# Designing a minibinder against ribulose-phosphate 3-epimerase

The starting design is a 64-residue minibinder that lays two helices and their connecting loop against ribulose-phosphate 3-epimerase from Ignavibacteria.

Target sequence: MKLIAPSILSANFLNLENELKQIEKGGGDLIHCDIMDGHFVPNLTFGPVVLKKIGEISNLPLDIHLMVREPEKFIPMFFPLKPKYLTIHLEAVTHLHRLIVSIKEQGIQAGVSINPATPVGHLSEILEFVDLVLVMTVNPGFGGQTFIDSSLRKIKELNRLKNDKKYAFVIEVDGGVTKNNISMISEAGCDIFVAGAAIFGTDIIQETKLLKTLVNKQ

Starting binder: EKLTKPGQIAKYRLDLFKSNDGISDEERAELREDLRQYVEYFVEHHKVTDADREVIAEIDEEAS

Modelled complex:
Amino acid sequence: MKLIAPSILSANFLNLENELKQIEKGGGDLIHCDIMDGHFVPNLTFGPVVLKKIGEISNLPLDIHLMVREPEKFIPMFFPLKPKYLTIHLEAVTHLHRLIVSIKEQGIQAGVSINPATPVGHLSEILEFVDLVLVMTVNPGFGGQTFIDSSLRKIKELNRLKNDKKYAFVIEVDGGVTKNNISMISEAGCDIFVAGAAIFGTDIIQETKLLKTLVNKQ
Amino acid sequence: EKLTKPGQIAKYRLDLFKSNDGISDEERAELREDLRQYVEYFVEHHKVTDADREVIAEIDEEAS
Repeated sequence: MKLIAPSILSANFLNLENELKQIEKGGGDLIHCDIMDGHFVPNLTFGPVVLKKIGEISNLPLDIHLMVREPEKFIPMFFPLKPKYLTIHLEAVTHLHRLIVSIKEQGIQAGVSINPATPVGHLSEILEFVDLVLVMTVNPGFGGQTFIDSSLRKIKELNRLKNDKKYAFVIEVDGGVTKNNISMISEAGCDIFVAGAAIFGTDIIQETKLLKTLVNKQ
Repeated sequence: EKLTKPGQIAKYRLDLFKSNDGISDEERAELREDLRQYVEYFVEHHKVTDADREVIAEIDEEAS
């Protein structure tokens, strides 16, 4: 079963509760929460207080994506939220193994993400310890960007490594996912699809259902 | 002009601050500081519409 994770970065925050319920009705599986600090990426979003409220509104699990520098300092603030996934960037962490282990010790599934310029080979020593690998298919910071086609090579490479080494991680993508490319990304071996602009608009329920159908081949 | 995405997020955070619903005194103090930092970042790095300026003015009034 392949999963749809709508990104609330694209949501209408003036109507957030209703839009979260529409995601649920449309068959969304996770709420993708982009945490940006204005330093690691050129944008600033929201933190634990907003996520606490979202968790009270929605029954869907949180998929937290930390785009912050020095994430070691801030990650304990997110543990009480009990997300399904808590993902940090390889490029932001000096002691990656230590941080991954600390997340897993909280009973939380730990993810690592890579930016477009970071090759899969930089993950070779950490893959056995992570529950999720997030491939950024756009440069992180803003929604509405176009999918970077070369990212398909990374997805295929991770899928091959996962199967050959029998690793347990799932593959997630974030950036430029649309109804026109999602089937191709799925065939490459992706398990979880973050979508923002493709879902949030005039008919959240129908757009979410469409993406869910396309990835699961009904 | 409509609120930008940063302005919508700012308005949502301000409404949480004002609501006092399920927010501890410590969380409320942190949210006040987060709003101040967010306004400074927003004005410096994003295009600001007239609707956004109204939200910023409300933050200055309510959360300062």

Binder helix 1 rests on target F13, L14, L16, F46 and V50. The connecting loop reaches target K52 and K53, and helix 2 runs past target V49 to the loop around target L44.

All structures and outcomes here come from computation, not from experiment. Each round alters the baseline, meaning the best design so far. Residues belong to the binder unless marked as the target's.

## Round 1: Y12->F/L16->I

Y12 lies against target F13, L16 and V50, while binder L16 touches target V50 and K53. The pair of changes improves predicted affinity and is carried forward.

F12 keeps the tyrosine's partners and adds target K53, and I16 adds target V49. Dropping the hydroxyl may suit this largely nonpolar patch, but the effects of the two changes cannot be separated.

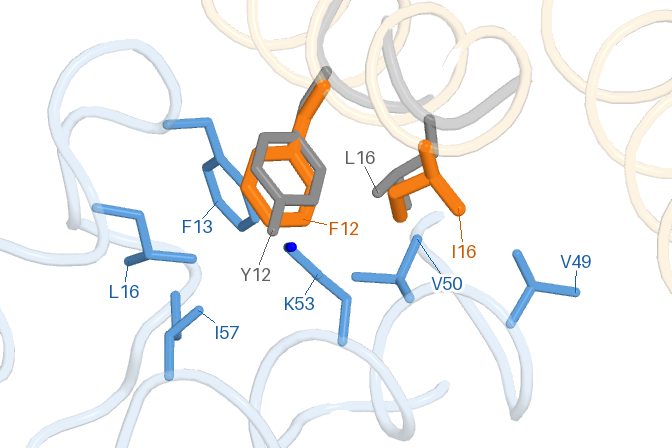
Y12->F/L16->I beside target F13, L16, V49, V50 and K53, with old side chains gray, new ones orange and target residues blue. Here and below, any dashes link polar atoms that lie close in one sampled model; the discussion ignores those that don't recur across predictions.

## Round 2: R13->M/D21->E

R13 hydrogen-bonds to the backbone of target T45 and leans on target F46 and V50. D21 has no persistent contact in the baseline. With both changes in place, the target is predicted to be engaged better, and this design becomes the baseline.

M13 only grazes target V50, and E21 finds no lasting partner. Elsewhere, K5 and Y41 regain hydrogen bonds to target S10 and P42 that lapsed in round 1. Removing a charge beside nonpolar residues may help, though the contacts offer no clear explanation.

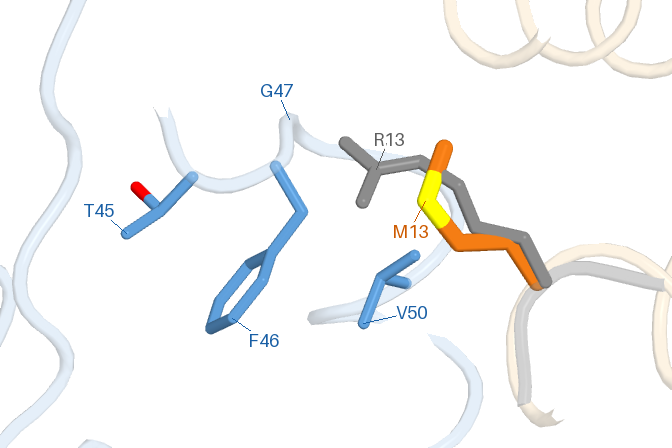
R13->M near target T45, F46, G47 and V50.

## Round 3: A29->R/Y41->F

A29 has no regular target contact. Y41 rests on target G38, N43 and L44 and hydrogen-bonds to the backbone of target P42 and N43. The modelled interaction is essentially undisturbed, so the baseline stays.

R29 also finds no partner. F41 loses the hydrogen bonds and target G38 but stays on target N43 and L44, suggesting that the ring matters more than its hydroxyl.

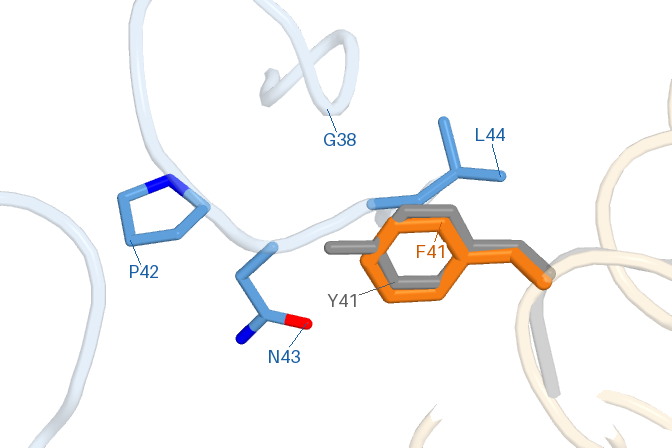
Y41->F at target G38, P42, N43 and L44.

## Round 4: K5->Q/Y38->F

K5 hydrogen-bonds to the backbone of target S10 and A11, and Y38 covers target L44 and T45. These changes leave predicted affinity about as it is and are not kept.

Q5 bonds to the backbone of target L9 and A11, so a neutral donor can apparently stand in for lysine. F38 retains the tyrosine's packing.

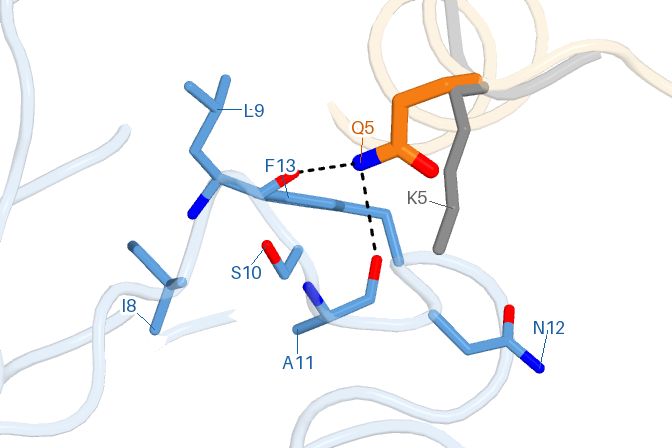
K5->Q near target L9, S10, A11 and N12.

## Round 5: E33->A/Q37->E

E33 makes no sustained contact, and Q37 just brushes target L44. The variant is expected to engage the target about as well as the baseline, which is retained.

A33 remains clear of the target, while E37 settles against target L44. Both positions seem peripheral.

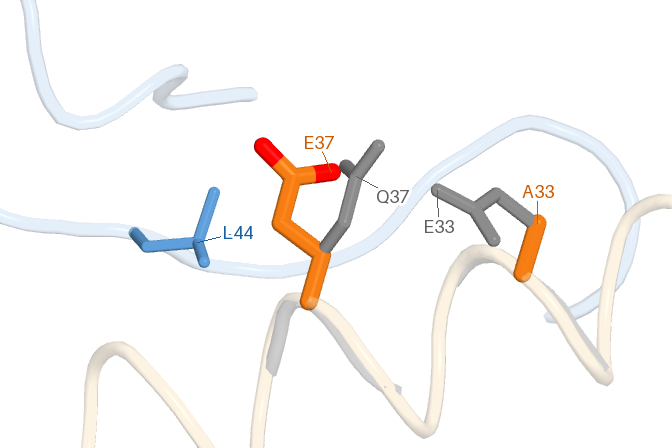
E33->A/Q37->E, shown with target L44.

## Round 6: Y38->F/Y41->F

Both tyrosines touch target L44, and Y41 also bonds to the backbone of target P42 and N43. Replacing them barely alters the computed interaction, and the baseline stands.

Both rings keep their packing partners, although the hydrogen bonds disappear. Neither hydroxyl appears necessary.

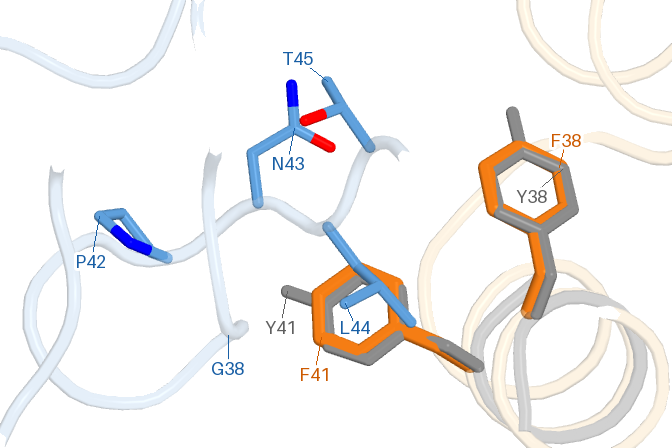
Y38->F/Y41->F along target G38, P42, N43, L44 and T45.

## Round 7: K11->R/Y41->F

K11 lies on target L14, and Y41 sits on the target loop at G38 and P42 to L44. Predicted affinity stays level, so neither change is adopted.

R11 still meets target L14, probably through the hydrocarbon stem it shares with lysine. F41 again holds target N43 and L44.

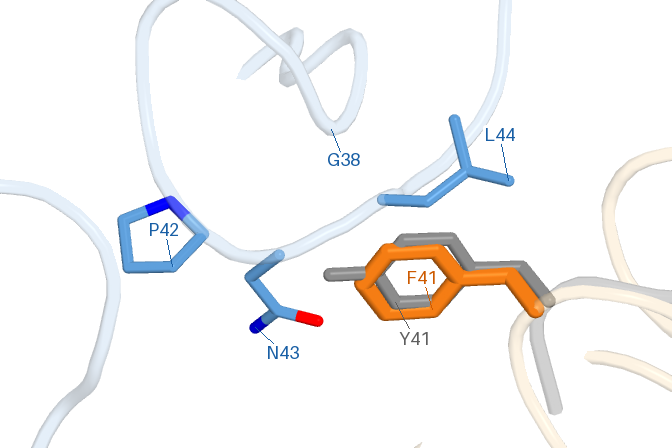
Y41->F next to target G38, P42, N43 and L44.

## Round 8: F12->H/I23->V

F12 nestles among target F13, L16, V50 and K53, whereas I23 only skims target V49. With these changes, predicted engagement is far worse, and the variant is dropped.

No reliable binding pose emerges, so new contacts cannot be described. A smaller, more polar ring in the nonpolar patch is the likelier cause, though I23->V may contribute.

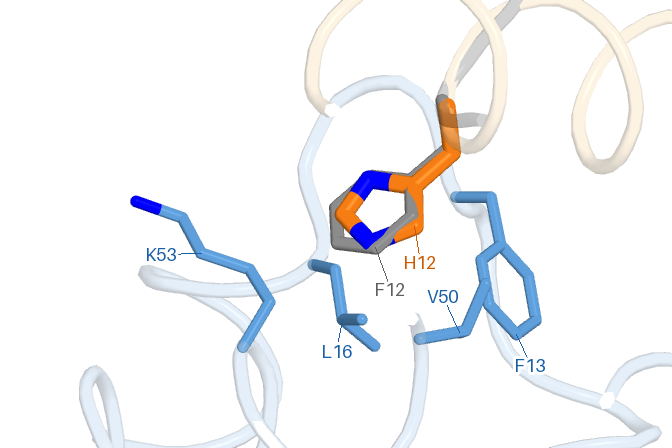
F12->H, with the variant laid onto the earlier design's pose, beside target F13, L16, V50 and K53.

## Round 9: Y41->F/E44->A

Y41 packs and hydrogen-bonds along the target loop around N43, while binder E44 has no stable partner. The predicted interaction holds about steady, leaving the baseline in place.

F41 remains on target N43 and L44, and A44 makes no lasting contact, consistent with a position outside the interface.

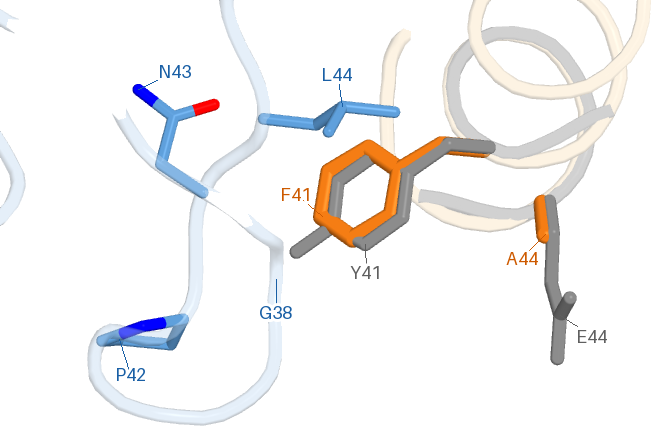
Y41->F/E44->A, shown with target G38, P42, N43 and L44.

## Round 10: E27->D/Y41->D

E27 touches target V49 and forms a salt bridge with target K52. Y41 spans target G38 and P42 to L44. The changes sharply weaken predicted affinity and are discarded.

D27 preserves the glutamate's contacts, but D41 reaches only target L44. A short, charged side chain probably cannot replace the ring's broad surface, and it may be repelled by the target's backbone carbonyls.

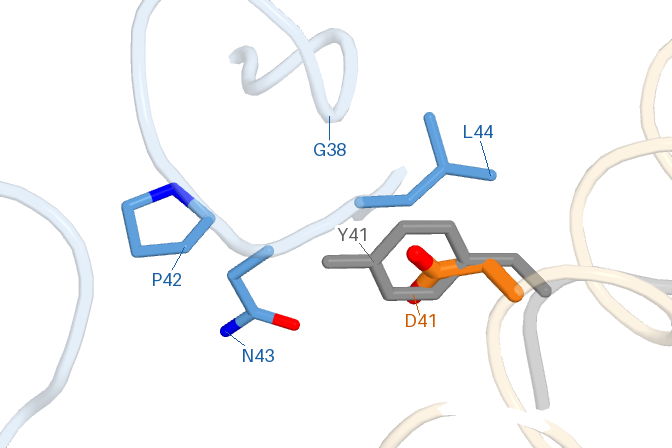
Y41->D facing target G38, P42, N43 and L44.

## Round 11: L31->Y/Y41->D

L31 rests on target V49, and Y41 on the target loop around N43. The modelled variant engages the target far worse than the baseline and is set aside.

Y31 still meets target V49, though I16 loses target V50 and E27 loses target V49. D41 again keeps only target L44. Two large losses sharing Y41->D implicate that change, although it is never tested alone.

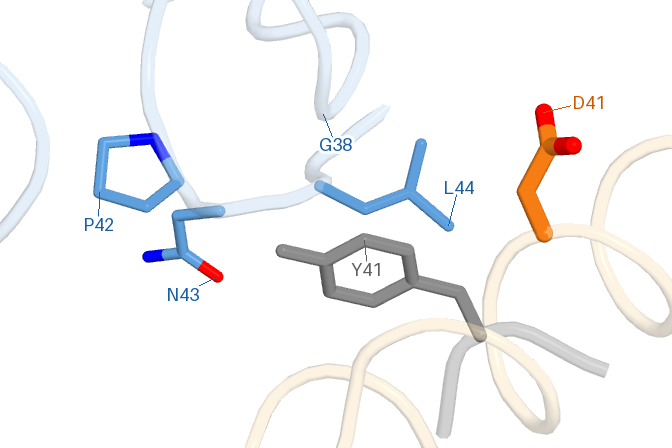
Y41->D alongside target G38, P42, N43 and L44.

## Round 12: Q8->H/K11->R

Q8 hydrogen-bonds to the backbone of target F13, and both Q8 and K11 touch target L14. The computed interaction is largely unaffected, so the baseline continues.

H8 bonds to target N12 instead, and both new side chains stay on target L14. K5 loses its bond to target A11. The exact hydrogen-bond pattern here seems flexible.

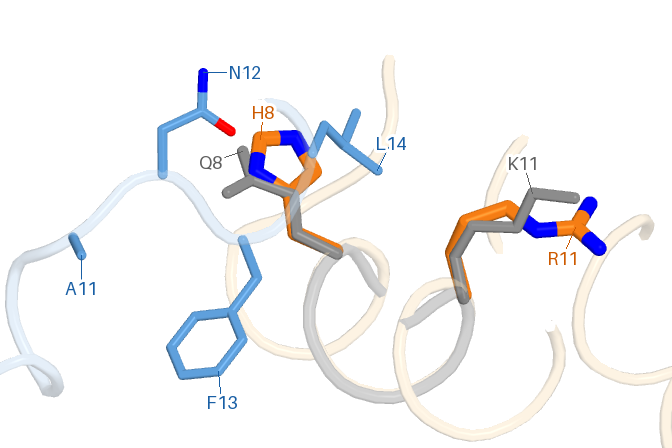
Q8->H/K11->R near target A11, N12, F13 and L14.

## Round 13: K11->F/F12->Y

K11 contacts target L14, and F12 contacts target F13, L16, V50 and K53. Expected affinity remains about the same, and the changes are not carried forward.

F11 lies on target L14, and Y12 gives up only target K53. Tyrosine thus looks acceptable at position 12, which cautions against crediting round 1 to hydroxyl removal alone.

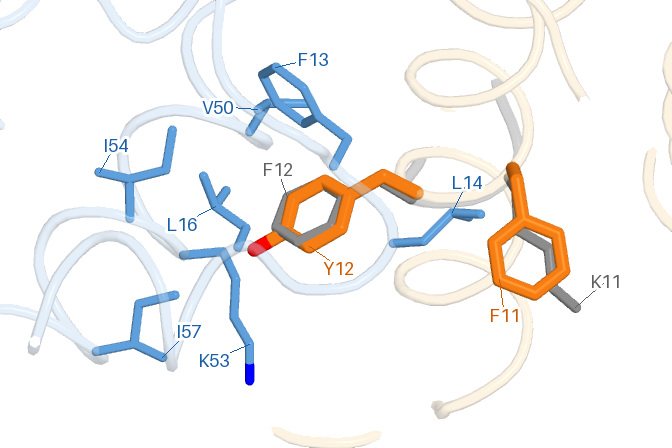
K11->F/F12->Y among target F13, L14, L16, V50 and K53.

## Round 14: L3->D/K5->H

L3 leans on target L14, and K5 bonds to the backbone of target S10 and A11. With these replaced, the target is engaged far worse in the prediction, and the baseline is kept.

The binder's N-terminus shifts. D3 moves to target L9, F142 and G143, K2 and T4 bond to target S10 and L9, and H5 has no consistent contact. The new contacts apparently fail to make up for the lost nonpolar packing and lysine hydrogen bonds.

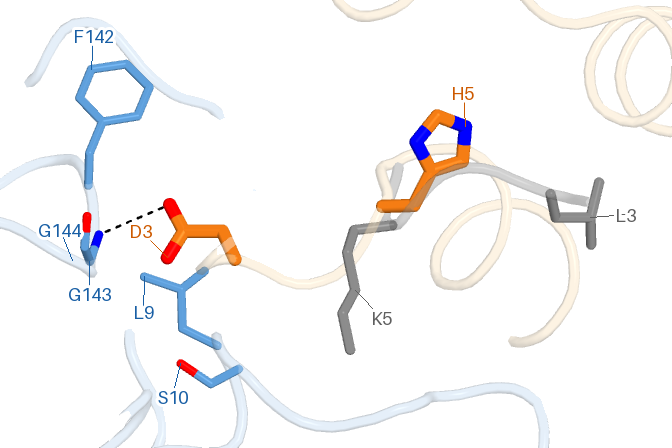
L3->D/K5->H, with the old binder laid onto the new pose, near target L9, S10, F142, G143 and G144.

## Round 15: F12->W/Y38->H

F12 occupies the patch formed by target F13, L16, V50 and K53, and Y38 covers target L44 and T45. These changes undermine the predicted interaction and are not retained.

W12 loses target K53. H38 bonds to the backbone of target T45 but no longer covers target L44. Excess bulk at position 12, lost packing at position 38, or both could be responsible.

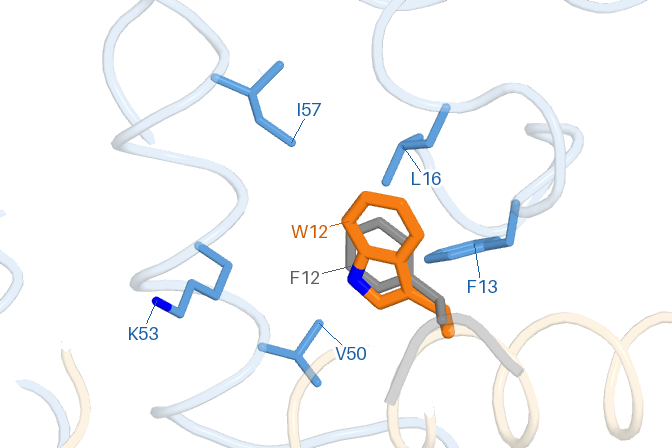
F12->W beside target F13, L16, V50, K53 and I57.

## What the target wants from a binder

The best design comes from round 2 and carries Y12->F/R13->M/L16->I/D21->E. It is predicted to bind far better than the start, with a confidently modelled interface.

Final binder: EKLTKPGQIAKFMLDIFKSNEGISDEERAELREDLRQYVEYFVEHHKVTDADREVIAEIDEEAS

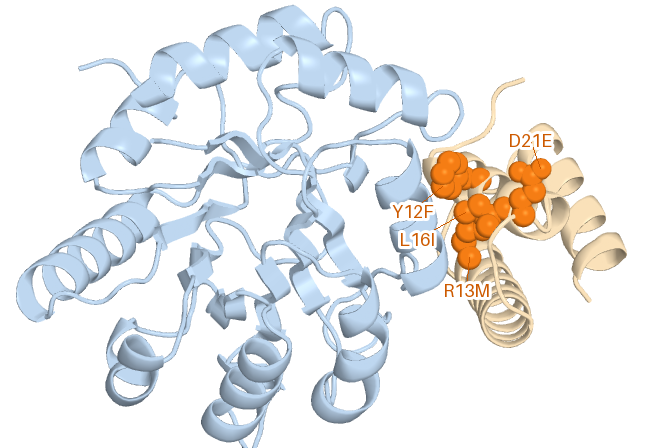
The whole final complex, with the target pale blue, the binder pale orange and side chains that differ from the start as orange spheres.

The predictions favor phenylalanine or tyrosine at position 12, against target F13, L16 and V50, flanked by nonpolar I9 and I16. They also favor either of those rings at positions 38 and 41, over target L44. The best design has uncharged methionine at position 13, nonpolar L31 on target V49 and acidic E27 paired with target K52.

Near the N-terminus, the models favor keeping L3 on target L14 and a long hydrogen-bond donor, lysine or glutamine, at position 5. Positions 8 and 11 tolerate the replacements tried, as do 29, 33, 37 and 44.

The clearest thing to avoid is aspartate at position 41. Histidine or tryptophan at 12, histidine at 38 and L3->D/K5->H also accompany weaker predicted binding, though each substitution was tried only alongside another.